# Designing a minibinder against a restriction endonuclease

The target is a restriction endonuclease from Microbacteriaceae.

Target sequence: MPTTPSELVHVITRTPLRYATEAQLQEQLAAALTASGNDVTREVVLSDGSSRIDLMVGRIGLEVKVKGSLPDVRRQLSRYARTGDLDALILVTTRSAHHTIPATLAGIPLHLCSLVGVRL

Starting binder sequence: DLYEIAYRLFRRLAKFFTGESIAVGAEAYDGDKRYKVFMEIERDPDADAPNGWRIKYAEVRRVQ

Predicted complex (target, then binder):
Amino acid sequence: MPTTPSELVHVITRTPLRYATEAQLQEQLAAALTASGNDVTREVVLSDGSSRIDLMVGRIGLEVKVKGSLPDVRRQLSRYARTGDLDALILVTTRSAHHTIPATLAGIPLHLCSLVGVRL
Amino acid sequence: DLYEIAYRLFRRLAKFFTGESIAVGAEAYDGDKRYKVFMEIERDPDADAPNGWRIKYAEVRRVQ
Repeated sequence: MPTTPSELVHVITRTPLRYATEAQLQEQLAAALTASGNDVTREVVLSDGSSRIDLMVGRIGLEVKVKGSLPDVRRQLSRYARTGDLDALILVTTRSAHHTIPATLAGIPLHLCSLVGVRL
Repeated sequence: DLYEIAYRLFRRLAKFFTGESIAVGAEAYDGDKRYKVFMEIERDPDADAPNGWRIKYAEVRRVQ
């Protein structure tokens, strides 16, 4: 049964996450996705031989960002998108500066999980 | 009431949407109230919404 990016975003959004570091956040995400029935791989080297994405479920890539500028994050994720390995990206971020990232990078849809709140 | 929270978040984020459809998960604050928001949004060029996008589905849960 194919898993969709929307299902993964939904799982992450519903799951209480407890972390103090980026590594702990990655661990919490992997555990949450596995508990929901997904086959999660971590620290995946993409077909360009040099790009490494934090998590994958099938052809959906997930990248965790707790720092970094929007241009740097955009550049990195665009590089991943251009490999052809991915059908979708999910950005999991603790930085509000990343909220303006485009929803399409190099023809690949990008979904957003924000762990830093938006003040309405 | 809760749909309004999702709509307000959507309007803050929608100005940079450029795909066919996307999923968004986020937290939102309205004063001291905190919400977990999940949205599926999709392209609707006929919509009166920002940049021709609309909320396809939303789920909002108050957590504080």

Every structure and outcome described here is a computed prediction, and none comes from a measurement.

## Candidate 1

Problem: Binder A23, on the first strand, rests against target S6 and V9, and its backbone hydrogen-bonds to target H111 and L112. What does A23->S do?

Solution: Predicted affinity is about the same, so the starting design remains the running best. Serine keeps those contacts and adds a hydrogen bond to target S6, while binder E40 stops packing against S6. The new bond may only repay the cost of taking a hydroxyl out of water.

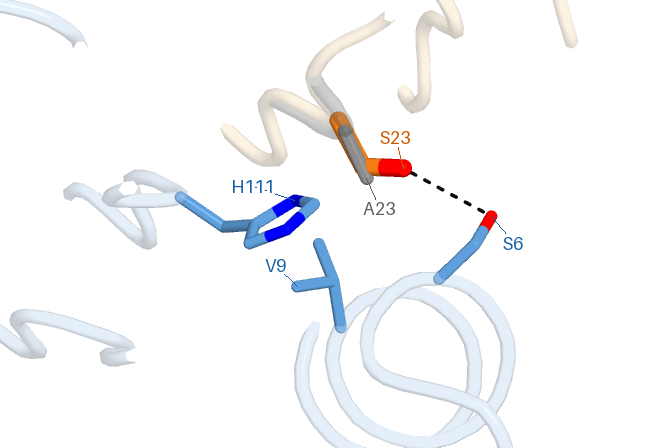
A23->S beside target S6, V9 and H111, with the old side chain gray, the new one orange and target residues blue. Dashes in these pictures mark polar contacts in a single prediction; a bond that most other predictions lack is treated as absent in the text.

## Candidate 2

Problem: Binder I22, on the first strand, leans on target A103. How does I22->Q fare?

Solution: This candidate is more likely to bind, by the model, and becomes the running best. Glutamine keeps the A103 contact and hydrogen-bonds to the backbone of target L110, while binder A23 gains packing against target H111. A longer, flexible side chain probably helps by reaching both A103 and L110.

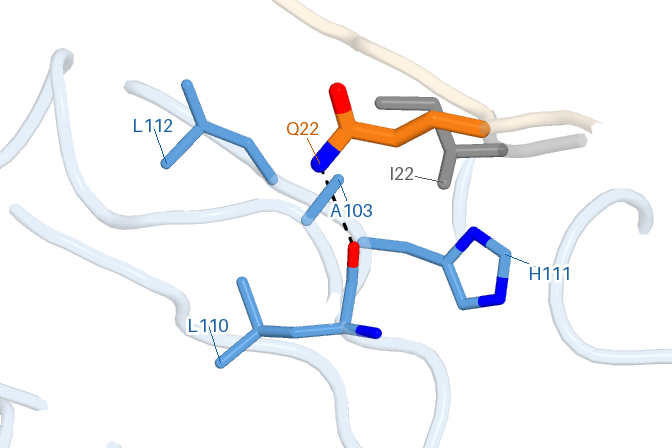
I22->Q with target A103, L110, H111 and L112.

## Candidate 3

Problem: On the first strand, binder Y29 lies against target G117 and R119 and pairs its backbone with V118 and L120. Binder D30 has no steady target contact. What follows from Y29->I/D30->V?

Solution: Predicted affinity is higher, and both changes join Q22 in the running best. I29 preserves the tyrosine's contacts, and V30 meets target L120, which binder I5 no longer touches. Beta-branched residues favor strands and may steady the backbone pairing, while valine offers leucine a nonpolar partner. The gain cannot be assigned to either change alone.

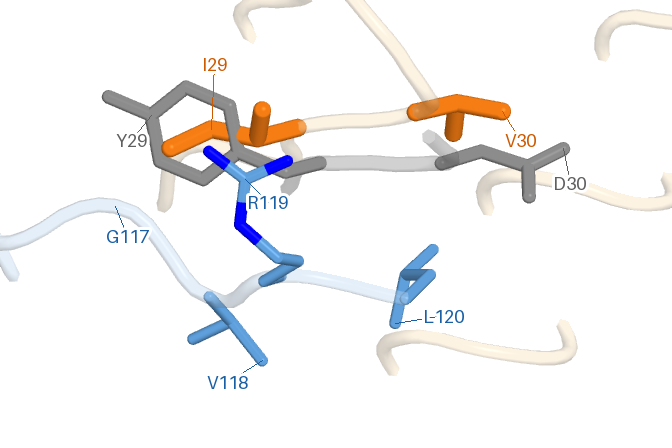
Y29->I/D30->V with target G117, V118, R119 and L120.

## Candidate 4

Problem: Binder L13, in the helix, sits against target H99. What is the effect of L13->F?

Solution: The design is about as likely to bind, by the model, and L13 stays. The ring keeps the H99 contact and also reaches target L112. There seems to be room for a larger nonpolar side chain, but little reward for filling it.

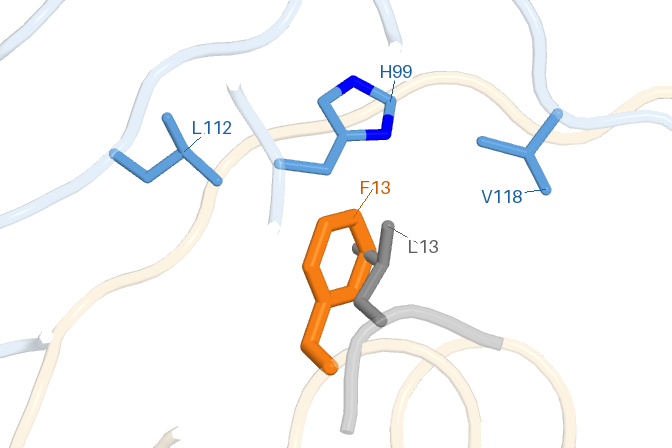
L13->F with target H99, L112 and V118.

## Candidate 5

Problem: Binder L13 touches target H99, and binder loop residue T18 hydrogen-bonds to the backbone of target A103 and T104. What happens with L13->F/T18->E?

Solution: Predicted affinity hardly moves, and neither change is kept. F13 contacts target H99, L112 and V118, whereas E18 only grazes A103 and T104. Since L13->F alone is also neutral, the threonine's hydrogen bonds appear dispensable in this setting.

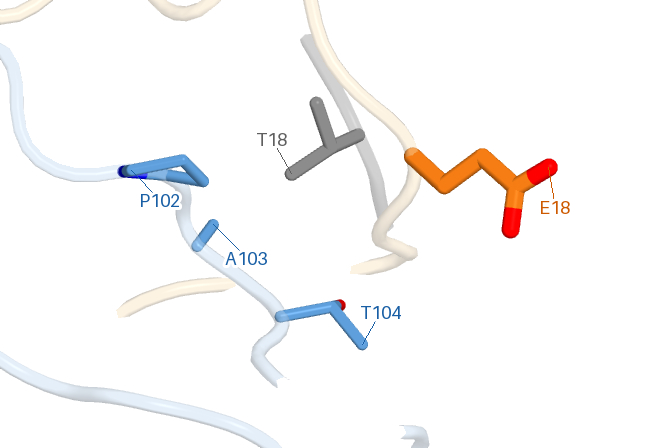
T18->E with target P102, A103 and T104.

## Candidate 6

Problem: In the running best, binder loop residue F16 has no lasting target contact, and binder A26, on the first strand, just brushes target S114. What does F16->Y/A26->L bring?

Solution: The running best stands, as predicted affinity is similar. Y16 settles against target T100 and L26 against S114. Binder R12 and V24 gain contact with target L120 and L112, respectively, but binder L13 leaves target H99 and binder T18 loses its bond to the target T104 backbone. The gains and losses may cancel.

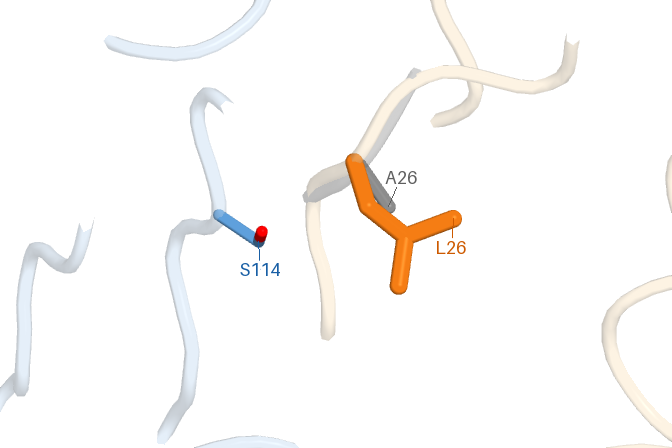
A26->L with target S114.

## Candidate 7

Problem: Binder R12, in the helix, hydrogen-bonds to the backbone of target R119. Binder Q22 touches target A103 and bonds to the L110 backbone. How does R12->V/Q22->M compare?

Solution: By the model, it is about equally likely to bind, and it is set aside. V12 only skims target V118 and L120, while M22 nestles against target A103, L110 and H111. Methionine's long reach may let packing stand in for glutamine's hydrogen bond, though the accompanying change leaves this uncertain.

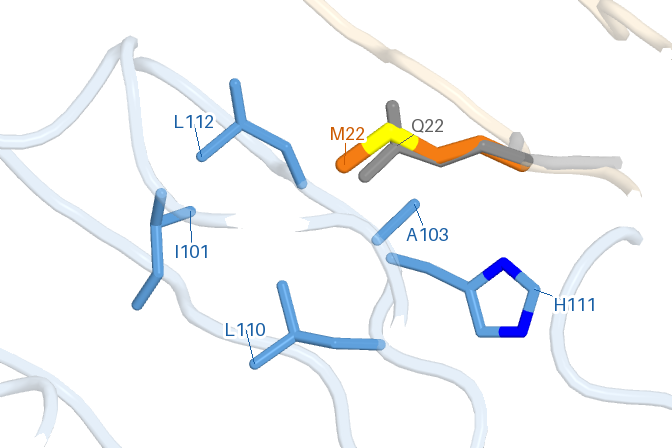
Q22->M with target I101, A103, L110, H111 and L112.

## Candidate 8

Problem: Binder E27 touches target G117 and pairs its backbone with V118. Binder I29 touches target G117 and R119 and pairs with V118 and L120. What comes of E27->I/I29->V?

Solution: Predicted affinity stays level, so the running best is unchanged. All those contacts persist, I27 adds target L115, and binder K36 bonds to the backbone of target T13 and T15. The additions bring no evident benefit, perhaps because this stretch relies mainly on backbone pairing, which both versions support.

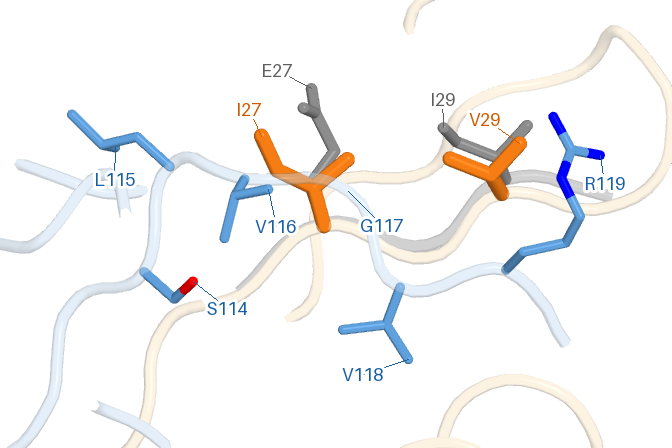
E27->I/I29->V with target S114 through R119.

## Candidate 9

Problem: Binder Y7, in the helix, makes no sustained contact with the target. What does Y7->E do?

Solution: The model finds binding about as likely as before, and the change is dropped. Glutamate has no steady target partner either, so its charge is probably too distant to matter.

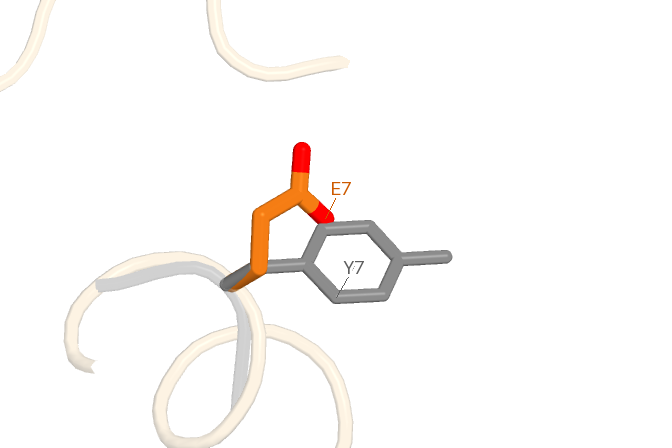
Y7->E, with no target residue near enough to draw.

## Candidate 10

Problem: Binder G19, in a loop, lightly touches target T104, and binder K36, on the second strand, grazes target T13 and L115. How does G19->Q/K36->T turn out?

Solution: Predicted affinity is far lower, and the pair is discarded. Q19 still only grazes T104, as T36 does T13. Binder T18 loses its bond to the target T104 backbone, but neutral candidates lose it too, so the contacts do not explain the drop. Glycine may permit a loop shape that glutamine resists, although K36->T could also be responsible.

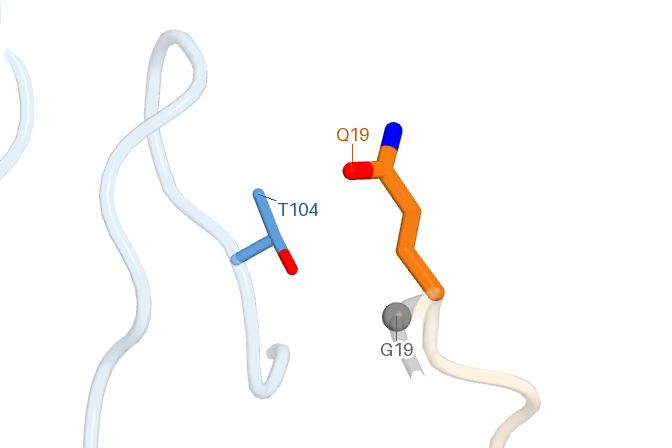
G19->Q with target T104.

## Candidate 11

Problem: Binder F16 lacks a steady target partner in the running best. What does F16->Y do on its own?

Solution: It leaves predicted affinity essentially unchanged, and F16 remains. Tyrosine again rests against target T100, a contact that seems to be worth little.

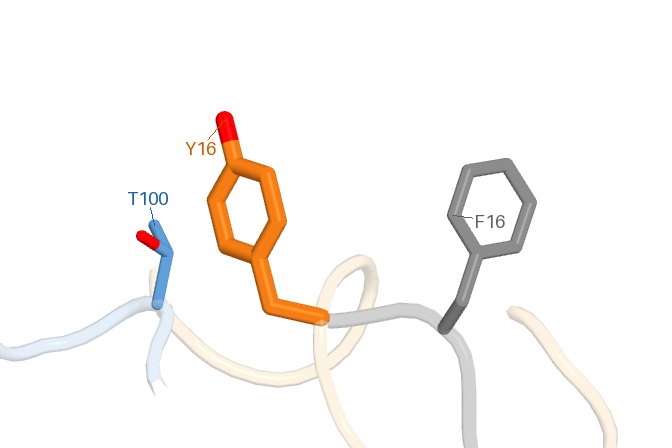
F16->Y with target T100.

## Candidate 12

Problem: Binder Q22 spans target A103 and the L110 backbone, while binder I29 lies against target G117 and R119 within the strand pairing. What results from Q22->I/I29->F?

Solution: The candidate is far less likely to bind, by the model, and is not kept. I22 retains A103 but loses the L110 bond, and binder A23 no longer packs against target H111. F29 makes the same contacts as isoleucine. Undoing the earlier gain at position 22 probably explains part of the fall, and losing beta branching at 29 may add to it.

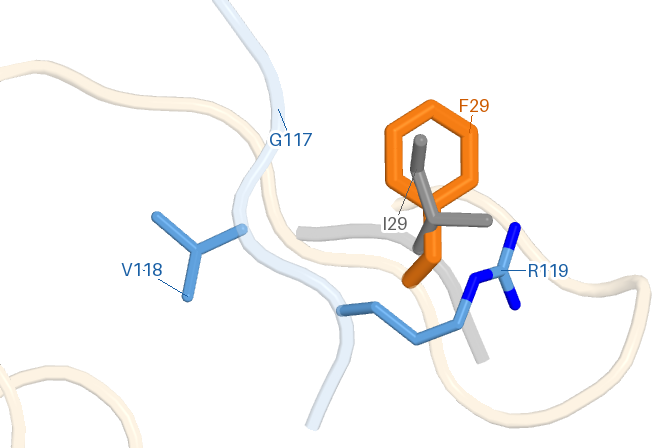
I29->F with target G117, V118 and R119.

## Candidate 13

Problem: Binder F38, on the second strand, presses against V9 and H10 in a target helix. What is the effect of F38->L?

Solution: Predicted affinity is lower, so F38 stays. Leucine touches H10 but misses V9, and binder E59 loses its hydrogen bond to target H10. The broad aromatic ring likely covers this helix face better and may help position the histidine.

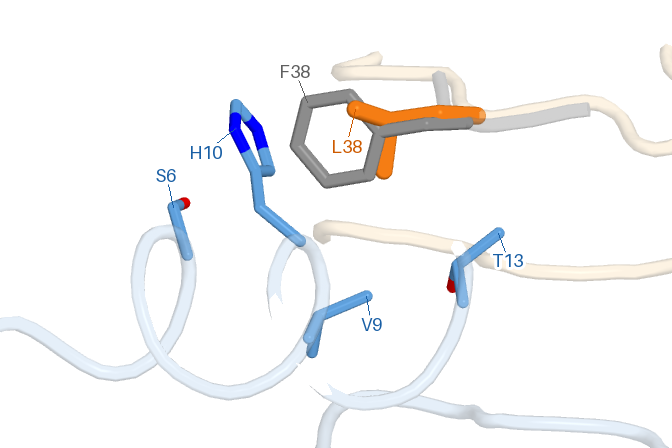
F38->L with target S6, V9, H10 and T13.

## Candidate 14

Problem: Binder Q22 contacts target A103 and hydrogen-bonds to the L110 backbone. How does Q22->N fare?

Solution: By the model, this design is less likely to bind, and glutamine is retained. Asparagine keeps the L110 bond and touches target H111, but it gives up A103, and binder A23 loses its packing against H111. The hydrogen bond alone is apparently insufficient when the side chain is a carbon shorter.

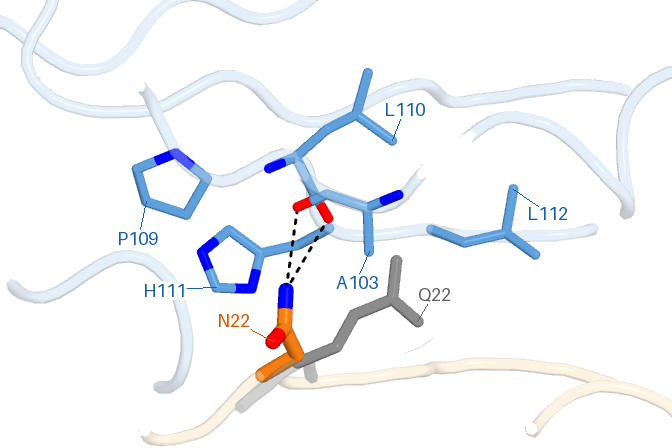
Q22->N with target A103, P109, L110, H111 and L112.

## Candidate 15

Problem: On the second strand, binder V37 brushes target T13, and binder F38 covers target V9 and H10. What happens with V37->A/F38->L?

Solution: Predicted affinity is much lower, and neither change carries forward. A37 still brushes T13, while L38 meets H10 and T13 but not V9. Binder E40 switches its hydrogen bond from target S6 to H10, and binder A23 loses its backbone pairing with target L112. The drop exceeds that of F38->L alone, suggesting that alanine, a poorer strand former, further unsettles the sheet.

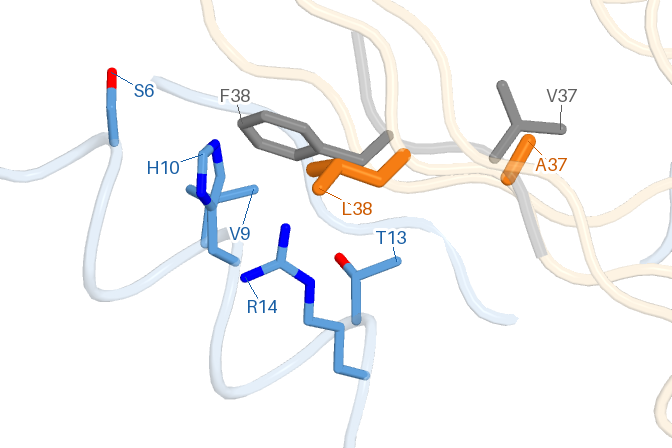
V37->A/F38->L with target S6, V9, H10, T13 and R14.

## Candidate 16

Problem: Binder E27 meets target G117 and pairs with V118, and binder F38 rests on target V9 and H10. What does E27->L/F38->M give?

Solution: The pair is less likely to bind, by the model, and the running best holds. L27 keeps the glutamate's contacts, M38 reaches target S6, V9 and H10, and binder L13 leaves target H99. Flexible methionine may be a poor substitute for a rigid ring despite its reach, but E27->L could share the cost.

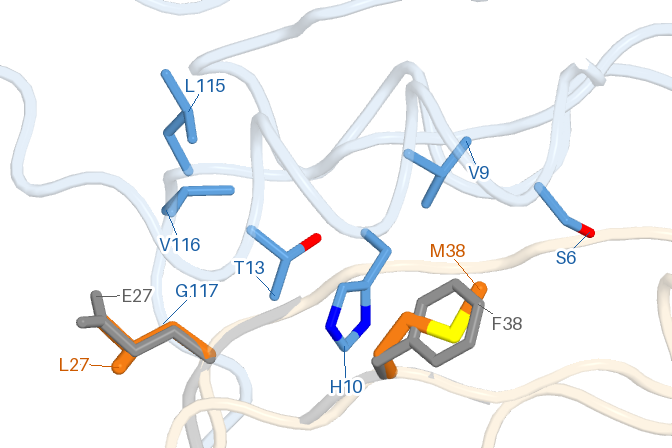
E27->L/F38->M with target S6, V9, H10, T13 and L115 through G117.

## Candidate 17

Problem: Binder A26 grazes target S114, and binder E59, on the third strand, hydrogen-bonds to target H10. What follows from A26->N/E59->Q?

Solution: Predicted affinity comes out lower, and both changes are dropped. N26 touches and hydrogen-bonds to S114, and Q59 still bonds to H10, so the contacts offer no clear explanation. Asparagine may suit the strand poorly, or the histidine may prefer a charged partner.

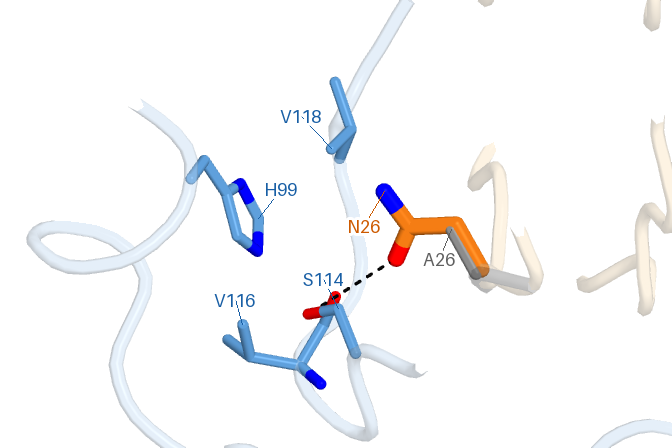
A26->N with target H99, S114, V116 and V118.

## Candidate 18

Problem: Binder R34, on the second strand, makes glancing contact with target G117. How does R34->H compare?

Solution: There is no appreciable shift in predicted affinity, and R34 stays. Histidine finds no steady target contact, which suggests that the arginine's light touch contributes little.

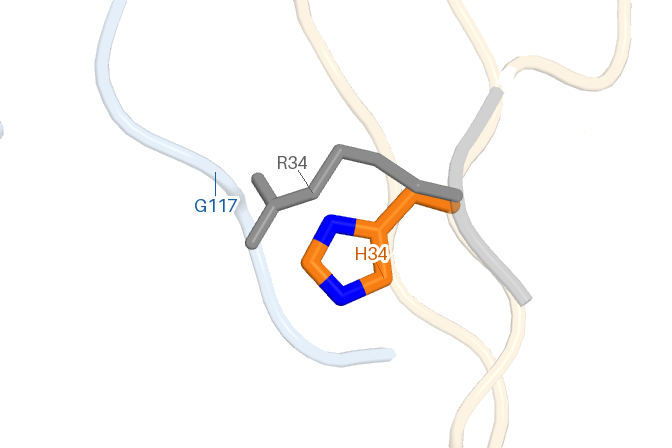
R34->H with target G117.

## Candidate 19

Problem: Binder L13 leans on target H99, and binder R61, on the third strand, skims target T13 and R14. What does L13->E/R61->T do?

Solution: The model rates this candidate less likely to bind, and it is not adopted. E13 hydrogen-bonds to H99 in place of packing, and T61 has no lasting target contact. A charge may be costly at position 13, where nonpolar leucine and phenylalanine both fit, though the effect of R61->T cannot be separated out.

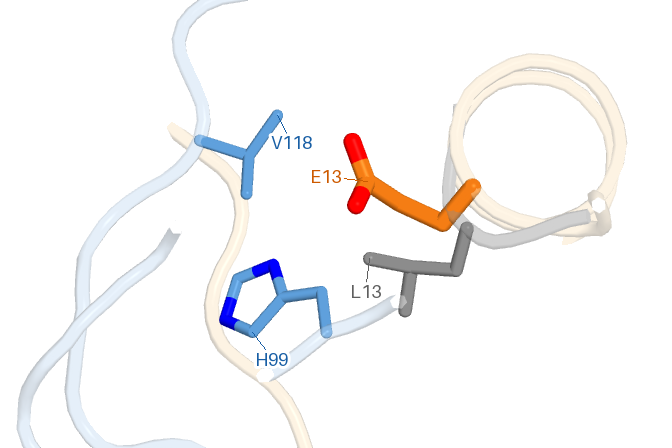
L13->E with target H99 and V118.

## The overall best design

Candidate 3 is the overall best, carrying I22->Q/Y29->I/D30->V. Its predicted affinity is far higher than that of the starting design, and its interface is modelled with confidence.

Final binder sequence: DLYEIAYRLFRRLAKFFTGESQAVGAEAIVGDKRYKVFMEIERDPDADAPNGWRIKYAEVRRVQ

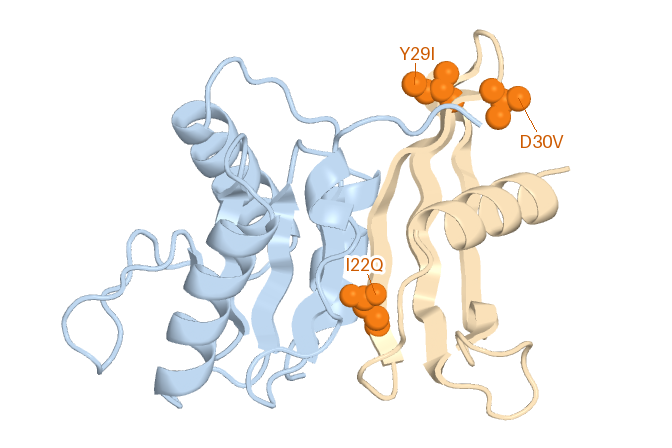
The whole final complex, with the target pale blue, the binder pale orange and the side chains of I22->Q/Y29->I/D30->V as orange spheres.

## What does this target want from a binder?

The predictions favor a strand that pairs with the target's backbone, joining binder A23, G25, E27 and I29 to target L112, S114, V118 and L120. At binder position 22 they favor a long side chain that reaches both target A103 and L110: glutamine does better than isoleucine or asparagine, and methionine may also serve. At binder positions 29 and 30 they favor a nonpolar, beta-branched pair, with V30 against target L120.

Against the target helix, the predictions favor an aromatic ring at binder position 38 covering target V9 and H10, flanked by binder E40 and E59 bonding to target S6 and H10. A nonpolar residue appears to suit binder position 13, beside target H99.

They disfavor shortening binder Q22 or replacing the F38 ring. Evidence from paired changes also suggests caution about a charge at binder position 13, an aromatic at 29, alanine at 37, and the combinations G19->Q/K36->T and A26->N/E59->Q. Extra contacts with target T100, S114 or L115 bring no predicted gain in these candidates, so a new contact should not come at the expense of the strand pairing or the aromatic cover on the target helix.